User: The target is cellulose synthase from Sphaerotilaceae.

Target sequence: MKRPTSDHDYHQQHQCSRQWRPFLLCLGQELAERLGPDGARALMRRLGGAMSRERPLPALELLPDLEAAMNTLWSDMDWGWVELQDTGDALRIVHHCAPLDAAFGVSARAWSGALLEGAYEQWLKAAGAGERLRVRQMPGSSNSPDTTLVFVLTS

Starting nanobody, numbered sequentially: QVQLVESGGGSVQAGGSLRLSCAASGSISSINAMGWFRQAPGKEREGVAALSRSGVYTYYADSVKGRFTVSLDNAKNTVYLQMNSLKPEDTALYYCAAAEFRVTVLISSVFYDYWGQGTQVTVSA

A model of the two together, with the target as the first chain:
């Protein structure tokens, strides 16, 4: 691992356990090679859904309370934090400091964000979001150097 | 299957008041929130007010805060929008909407599963 050149680089390099990082990087490469980007995305969505099923949210009525409950769970996992925004057109989901690059490498950005698509979609559907609604990563949001990812819940 | 029927629209002079009603019928036990939306000619539909099933939590758009009040009559399965101090810019087709989503008091239309036909409100200068 190269010496970090900034505080930001240091945090990026330590977002994944050294015990698991070499395995996850290799696993990510094998998944991409074997499944292609569409197959890897589909697998990630299923895995994200499964992770959220294992960590269900309590029944909550207000968006700020839902956000706080999600952030308790994200904090417990060291997976960053989320901001939920009711824009009038959609629910925007802004996930900060996701550990996906540290785990799967920057080259996996084409598909790794689908894990959060599945995770958020599972939580929101469990809260009663209709079947017509899907969580989808917004184009271009994977280019951020601070690993911020943006999703929308829309039809 | 939920059906929503709005009533109470009409014409009124600026400064006047109107009370809109939205009667819900059908599978209403699954409804966790009700909301009012409006669409003026040439404009996008916008959220006006929302109310949780319990009636405890409410939301109002900044443009109507202090002038409009949303309320619920559980015995009649009817939500109301009391509109006071009406302005010409309040002129719009007003829609009632209902959501099964347990997170309530949201203004984005994507959360609302059921919609009424709308009732016209016209406010003259």
């Amino acid at each position: 691992m190269k010496r970090p050149t900034s505080d930001h680089d240091y945090h990026q390099q330590h977002q994944c356990s050294r015990q698991w990082r070499p395995f996850l990087l290799c696993l990510g490469q094998e998944l991409a090679e074997r499944l292609g980007p569409d197959g890897a995305r589909a697998l990630m969505r299923r895995l994200g859904g499964a992770m959220s099923r294992e960590r269900p949210l309590p029944a909550l009525e207000l968006l700020p309370d839902l956000e706080a409950a999600m952030n308790t769970l994200w904090s417990d996992m060291d997976w960053g934090w989320v901001e939920l925004q009711d824009t009038g057109d959609a629910l925007r989901i802004v996930h900060h400091c996701a550990p996906l690059d540290a785990a799967f490498g920057v080259s996996a950005r084409a598909w790794s964000g689908a894990l959060l698509e599945g995770a958020y979609e599972q939580w929101l559907k469990a809260a009663g979001a209709g079947e017509r609604l899907r969580v989808r990563q917004m184009p271009g949001s994977s280019n951020s150097p601070d690993t911020t990812l943006v999703f929308v819940l829309t039809s | 299957q939920v059906q929503l029927v709005e009533s109470g629209g009409g014409s009124v002079q600026a400064g006047g008041s109107l009370r809109l009603s939205c009667a819900a019928s059908g599978s209403i036990s699954s409804i966790n929130a009700m909301g009012w939306f409006r669409q003026a000619p040439g404009k996008e539909r916008e959220g006006v007010a929302a109310l949780s099933r319990s009636g405890v939590y409410t939301y109002y758009a900044d443009s109507v805060k202090g002038r409009f009040t949303v309320s619920l009559d559980n015995a009649k399965n009817t939500v109301y929008l009391q509109m006071n101090s009406l302005k010409p810019e309040d002129t719009a087709l007003y829609y009632c909407a209902a959501a099964e989503f347990r997170v309530t008091v949201l203004i984005s239309s994507v959360f609302y599963d059921y919609w009424g036909q709308g009732t016209q409100v016209t406010v003259s200068a």

Model: The structures are models, and all effects on binding are computed estimates that have not been tested experimentally.

User: What happens on changing the binder's serine 109 to tyrosine, in the CDR3 loop?

Model: The result is expected to be a stronger binder and becomes the working design. Serine only grazes the target's Gly88, whereas tyrosine rests against Asp89 in the same loop, and the binder's Ser108 gains a hydrogen bond to the target's Thr87 backbone. Better coverage of this loop may outweigh the contacts lost with the target's Leu66 and Leu124.

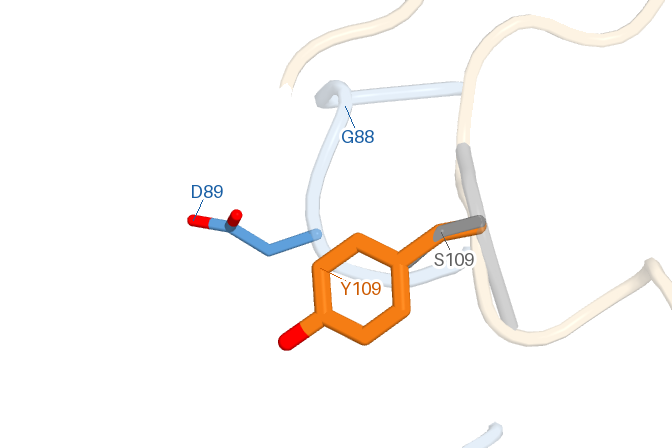
Serine 109 to tyrosine, with the old side chain gray, the new one orange and the target's Gly88 and Asp89 blue. These views use one predicted model apiece and draw its polar contacts as dashes; the text goes by what most predictions agree on, which may be fewer bonds.

User: What about isoleucine 107 to leucine?

Model: A weaker binder is expected, so isoleucine stays. Both residues hydrogen-bond through their backbone to the target's Asp86, but leucine loses the contact with Gly88, and the binder's Ser108 gives up its new bond to the target's Thr87. Isoleucine branches closer to the backbone, which may fit this loop better.

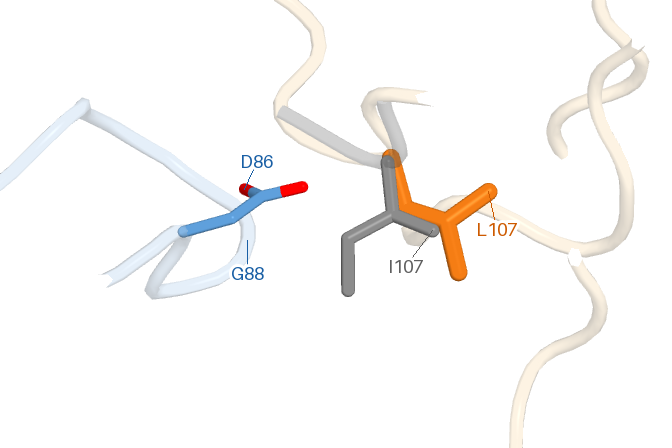
Isoleucine 107 to leucine, beside the target's Asp86 and Gly88.

User: And phenylalanine 101 to methionine, earlier in CDR3?

Model: This variant is expected to be a weaker binder and is set aside. Phenylalanine lies across the target's Ala127, Gly128 and Ala129, where a helix runs into a loop. Methionine misses Ala127, and contacts are both gained and lost elsewhere. A flat ring may cover these small residues better in this design.

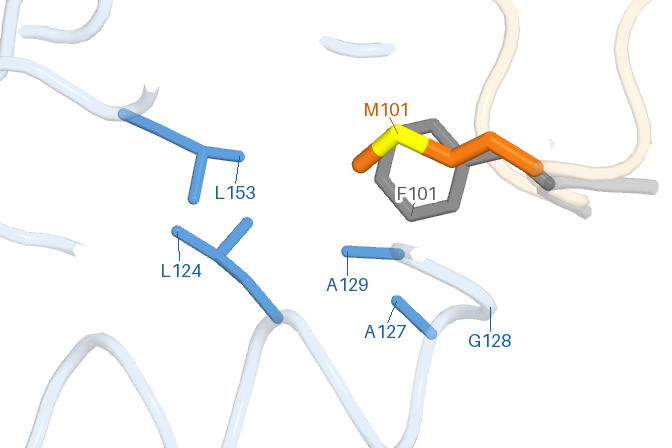
Phenylalanine 101 to methionine, with the target's Leu124, Ala127, Gly128, Ala129 and Leu153.

User: How does serine 108 to histidine fare?

Model: Predicted binding is about the same, and the working design keeps serine. Serine hydrogen-bonds to the target's Asp86 and to the backbone from Thr87 through Ala90, while histidine simply leans on Asp89. The pose also shifts: the binder's Thr104 loses its bonds to the target's Glu61, but Val56 and Tyr57 in CDR2 gain contacts with the target's Leu62 and Leu63, respectively. Those gains may offset the losses.

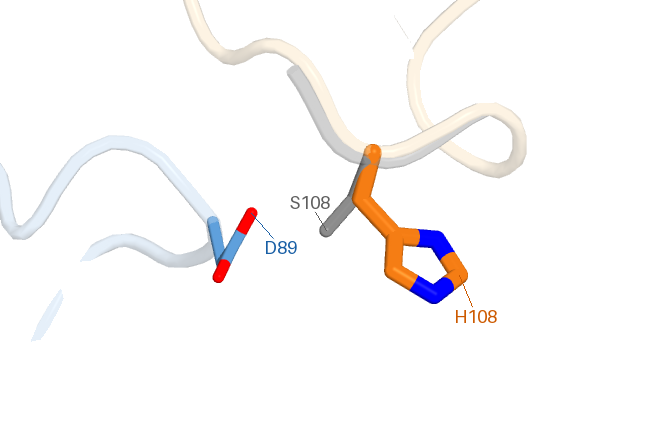
Serine 108 to histidine near the target's Asp89, with the old binder laid onto the new pose.

User: What does phenylalanine 101 to asparagine do?

Model: It is expected to give a far weaker binder, so phenylalanine remains. No reliable pose emerges, leaving the new contacts unknown. A short polar side chain plausibly cannot replace the ring's nonpolar contact with the target's Ala127 to Ala129.

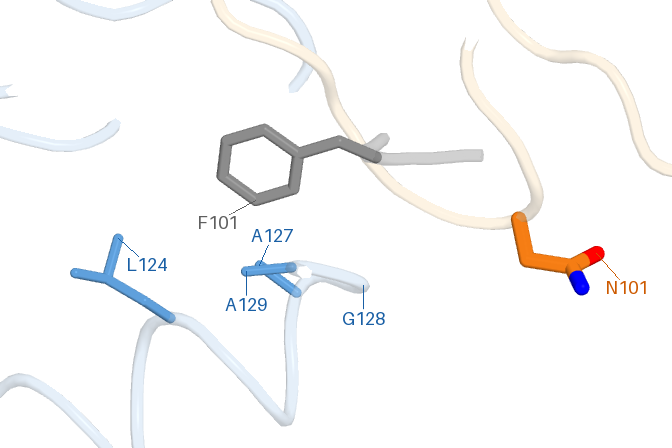
Phenylalanine 101 to asparagine, laid onto the earlier pose beside the target's Leu124 and Ala127 to Ala129.

User: Suppose the step is valine 103 to isoleucine?

Model: That is expected to make a stronger binder, and the edit joins Tyr109 in the working design. Valine touches the target's Leu62 and Leu63. Isoleucine keeps both and also reaches Leu60, Glu61 and Leu66. Its extra carbon probably fills this leucine-rich patch more completely, burying more nonpolar surface.

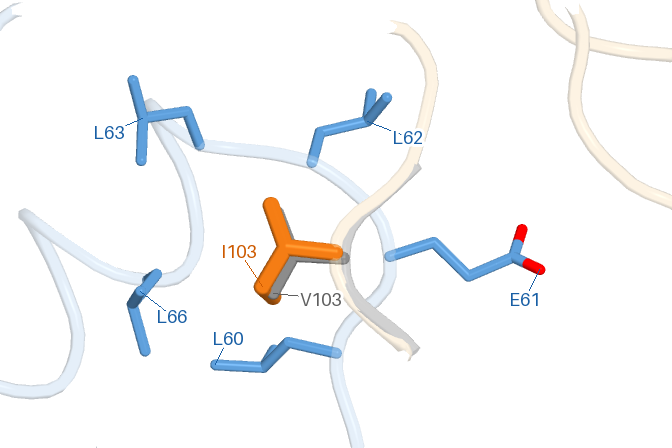
Valine 103 to isoleucine, among the target's Leu60, Glu61, Leu62, Leu63 and Leu66.

User: What comes of arginine 102 to lysine?

Model: Little change in binding is expected, and arginine is retained. Lysine preserves the positive charge, the contact with the target's Ala127 and the bond between their backbones. It loses arginine's hydrogen bond to the target's Ala126 backbone, while the binder's Thr104 gains contact with the target's Glu61. The lost bond appears either minor or compensated.

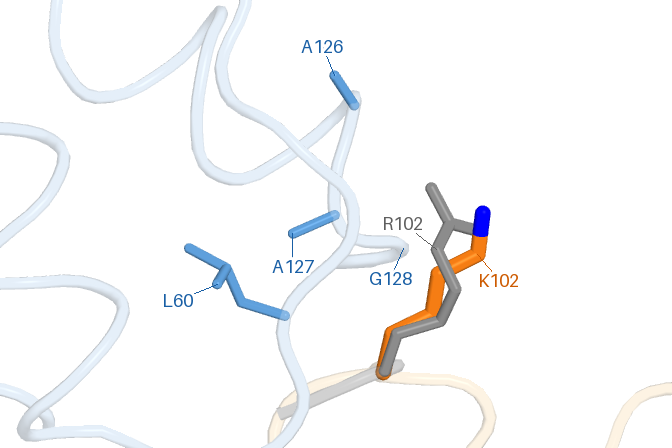
Arginine 102 to lysine, with the target's Leu60, Ala126, Ala127 and Gly128.

User: And threonine 104 to serine?

Model: The variant is expected to be a weaker binder, so threonine stays. Both residues make the same hydrogen bonds to the target's Glu61 backbone, and the binder's Phe111 even gains a backbone bond to the target's Arg132. The contacts do not explain this result.

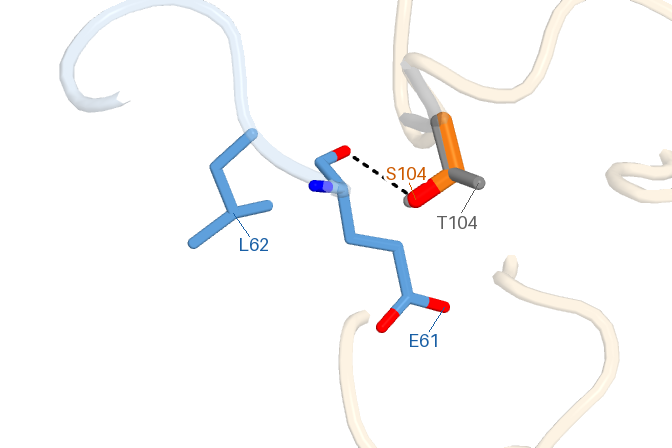
Threonine 104 to serine, beside the target's Glu61 and Leu62.

User: How about phenylalanine 111 to glutamine?

Model: A much weaker binder is expected, and the edit is dropped. Phenylalanine sits against Leu91 on a target strand, whereas glutamine only brushes that residue and its surroundings, including Leu133 and Leu153. The binder's Leu106 and Val110 also lose nonpolar contacts. A polar amide is probably a poor match for this cluster of leucines.

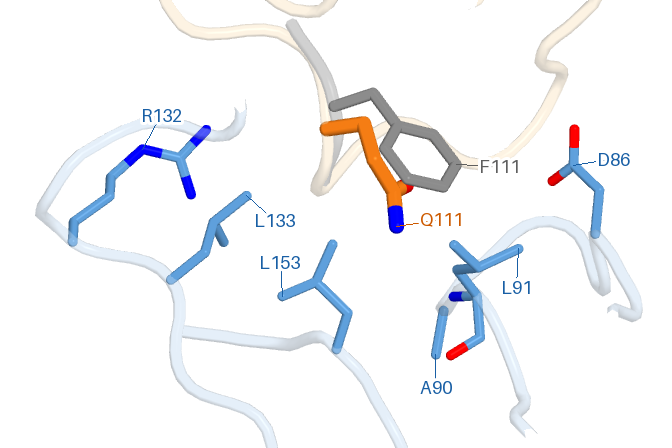
Phenylalanine 111 to glutamine, with the target's Asp86, Ala90, Leu91, Arg132, Leu133 and Leu153.

User: What follows from aspartate 113 to phenylalanine?

Model: This is expected to be a far weaker binder, so aspartate is kept. Its negative charge forms a salt bridge with the target's Arg132, while phenylalanine finds no stable partner. The backbones of the binder's Val110 and Tyr112 also lose their hydrogen bonds to that arginine, suggesting that the salt bridge holds it in place for them.

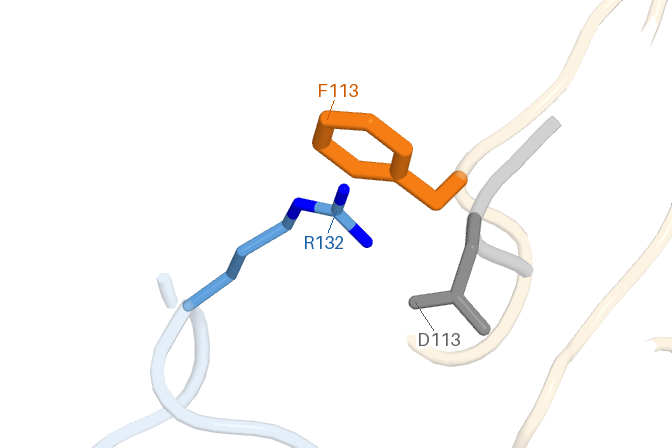
Aspartate 113 to phenylalanine, near the target's Arg132.

User: What about leucine 106 to lysine?

Model: Lysine is expected to make a weaker binder and is not carried forward. Leucine nestles against the target's Leu63 and Asp86. Lysine trades that packing for a backbone hydrogen bond to Asp86, while the binder's Ile107 and Ser108 lose theirs. Despite the nearby negative charge, a nonpolar side chain seems to seat this stretch better.

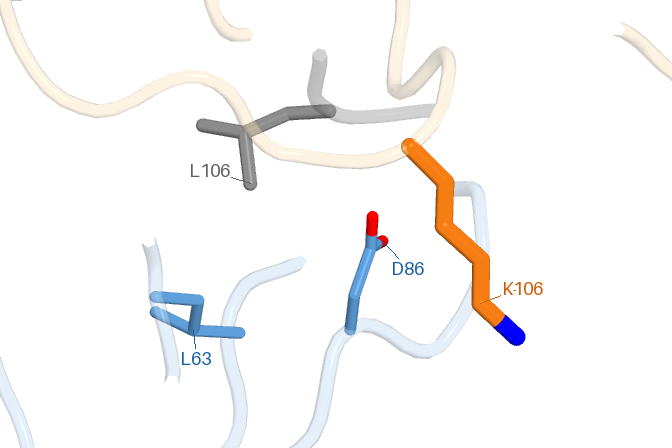
Leucine 106 to lysine, beside the target's Leu63 and Asp86.

User: With Ile103 now in the binder, what does phenylalanine 101 to methionine do?

Model: Binding is expected to be roughly unchanged, and phenylalanine stays. Methionine loses the ring's contact with the target's Leu124 but this time keeps Ala127, along with Gly128 and Ala129. Retaining Ala127 may be why it is tolerated here, since an edit's effect can depend on the residues around it.

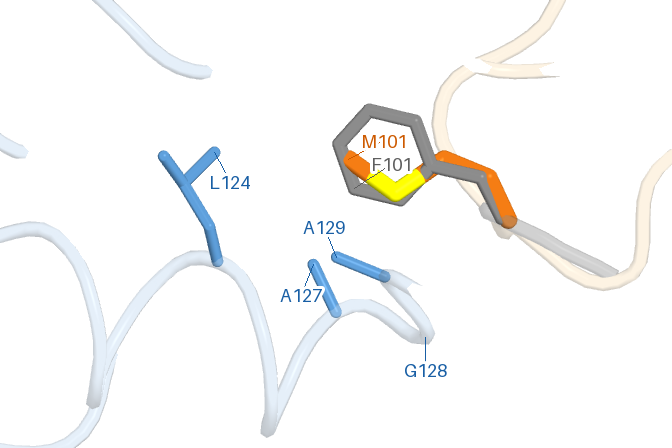
Phenylalanine 101 to methionine, with the target's Leu124, Ala127, Gly128 and Ala129.

User: And phenylalanine 111 to leucine?

Model: This step is expected to yield a far stronger binder, and Leu111 enters the working design. Leucine keeps the contact with the target's Leu91 and adds Leu153. Nearby, the binder's Tyr109 settles against the target's Gly88, and a backbone bond to the target's Asp89 forms from the binder's Val110 as one from Ser108 disappears. Given the glutamine result, the site seems to favor nonpolar side chains, with compact leucine perhaps letting the loop sit closer than a ring does.

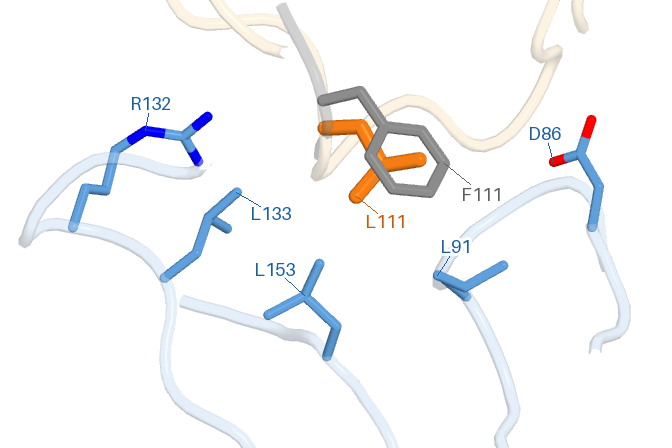
Phenylalanine 111 to leucine, with the target's Asp86, Leu91, Arg132, Leu133 and Leu153.

User: What is the effect of serine 108 to lysine?

Model: A far weaker binder is expected, so serine remains. Serine tucks into the target's loop, bonding to Asp86 and the backbones of Thr87, Gly88 and Ala90. The lysine variant cannot be placed with confidence, so crowding by its long side chain is only a possible explanation.

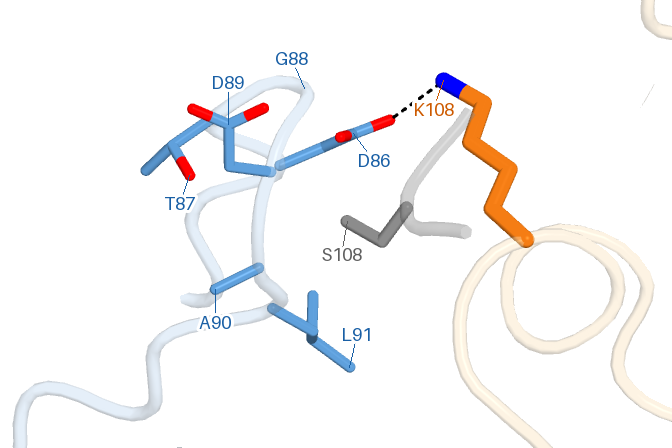
Serine 108 to lysine, beside the target's Asp86 through Leu91.

User: And serine 108 to arginine?

Model: It too is expected to be a much weaker binder and is discarded. Serine's hydrogen-bond network gives way to a simple contact with the target's Gly88. The binder's Leu106 comes away from the target's Leu63 and Asp86, and the binder's Tyr109 loses its backbone bond to Gly88. Long, charged side chains apparently fit poorly here, and histidine holds level only in a shifted pose.

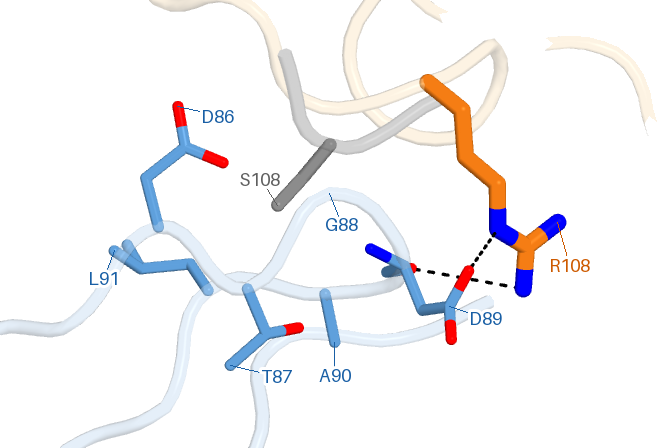
Serine 108 to arginine, beside the target's Asp86 through Leu91.

User: How does isoleucine 103 to alanine turn out?

Model: The expectation is a far weaker binder, so isoleucine is kept. Alanine still touches the target's Leu62 and Leu66 but no longer reaches Leu60, Glu61 or Leu63, and the binder's Ser108 and Val110 lose contacts too. Alanine, valine and isoleucine together suggest that fuller occupation of this patch helps.

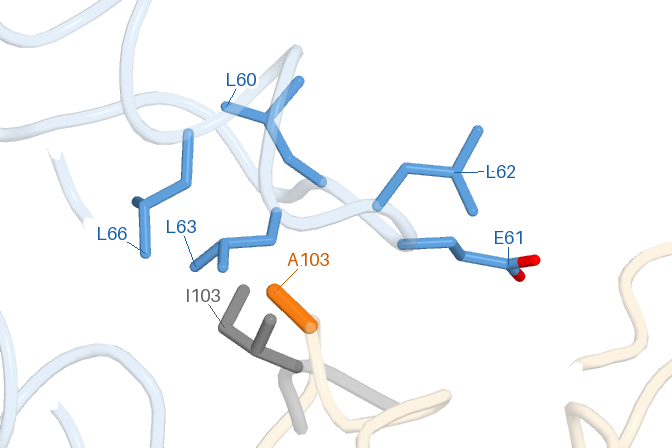
Isoleucine 103 to alanine, among the target's Leu60, Glu61, Leu62, Leu63 and Leu66.

User: What about tyrosine 109 to proline?

Model: A comparable binder is expected, and the working design keeps tyrosine. Tyrosine lies against the target's Gly88 and Asp89 and shares a backbone hydrogen bond with Gly88. Proline, which lacks a backbone amide hydrogen, only skims Gly88, and the binder's Val110 loses its hold on Asp89. The contacts leave it unclear why these losses cost so little.

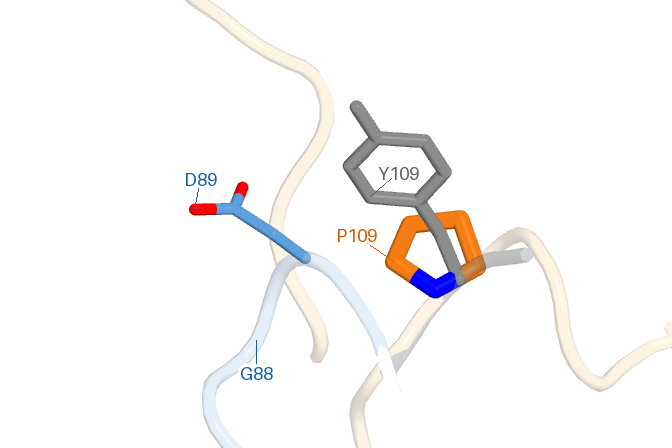
Tyrosine 109 to proline, near the target's Gly88 and Asp89.

User: Which design is best overall?

Model: The best combines serine 109 to tyrosine, valine 103 to isoleucine and phenylalanine 111 to leucine. It is expected to be a far stronger binder than the starting nanobody, and its interface is modeled with confidence.

Final sequence: QVQLVESGGGSVQAGGSLRLSCAASGSISSINAMGWFRQAPGKEREGVAALSRSGVYTYYADSVKGRFTVSLDNAKNTVYLQMNSLKPEDTALYYCAAAEFRITVLISYVLYDYWGQGTQVTVSA

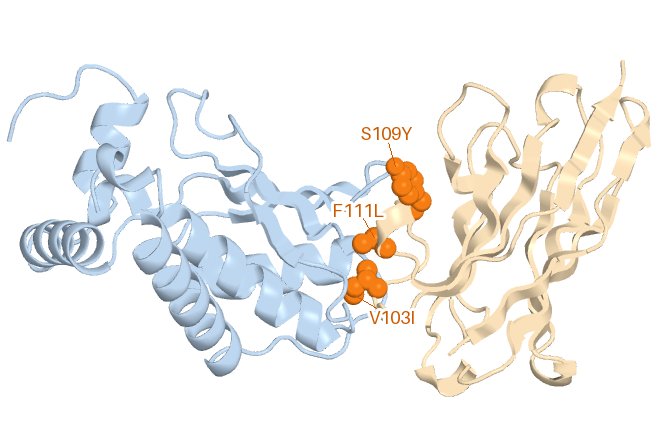
The whole final complex, with the target pale blue, the binder pale orange and the side chains that differ from the start as orange spheres.

User: What does this target want from a binder?

Model: The predictions favor a CDR3 that fills the target's nonpolar patches with well-fitted side chains. The binder's Ile103 suits the leucines from Leu60 to Leu66, its Leu106 suits Leu63, and its Leu111 suits Leu91 and Leu153. Binder position 101 favors a large nonpolar residue over the target's Ala127 to Ala129, with phenylalanine more dependable than methionine.

For polar contacts, they favor a small Ser108 bonding into the target's Asp86 to Ala90 stretch, and an acidic Asp113 facing the target's Arg132. The binder's Thr104 and Ile107 are preferred over their close relatives serine and leucine, while position 102 tolerates lysine and 109 tolerates proline.

On the binder, the predictions argue against polar amides at 101 or 111, shrinking 103, long positive side chains at 106 or 108, and giving up the salt bridge at 113.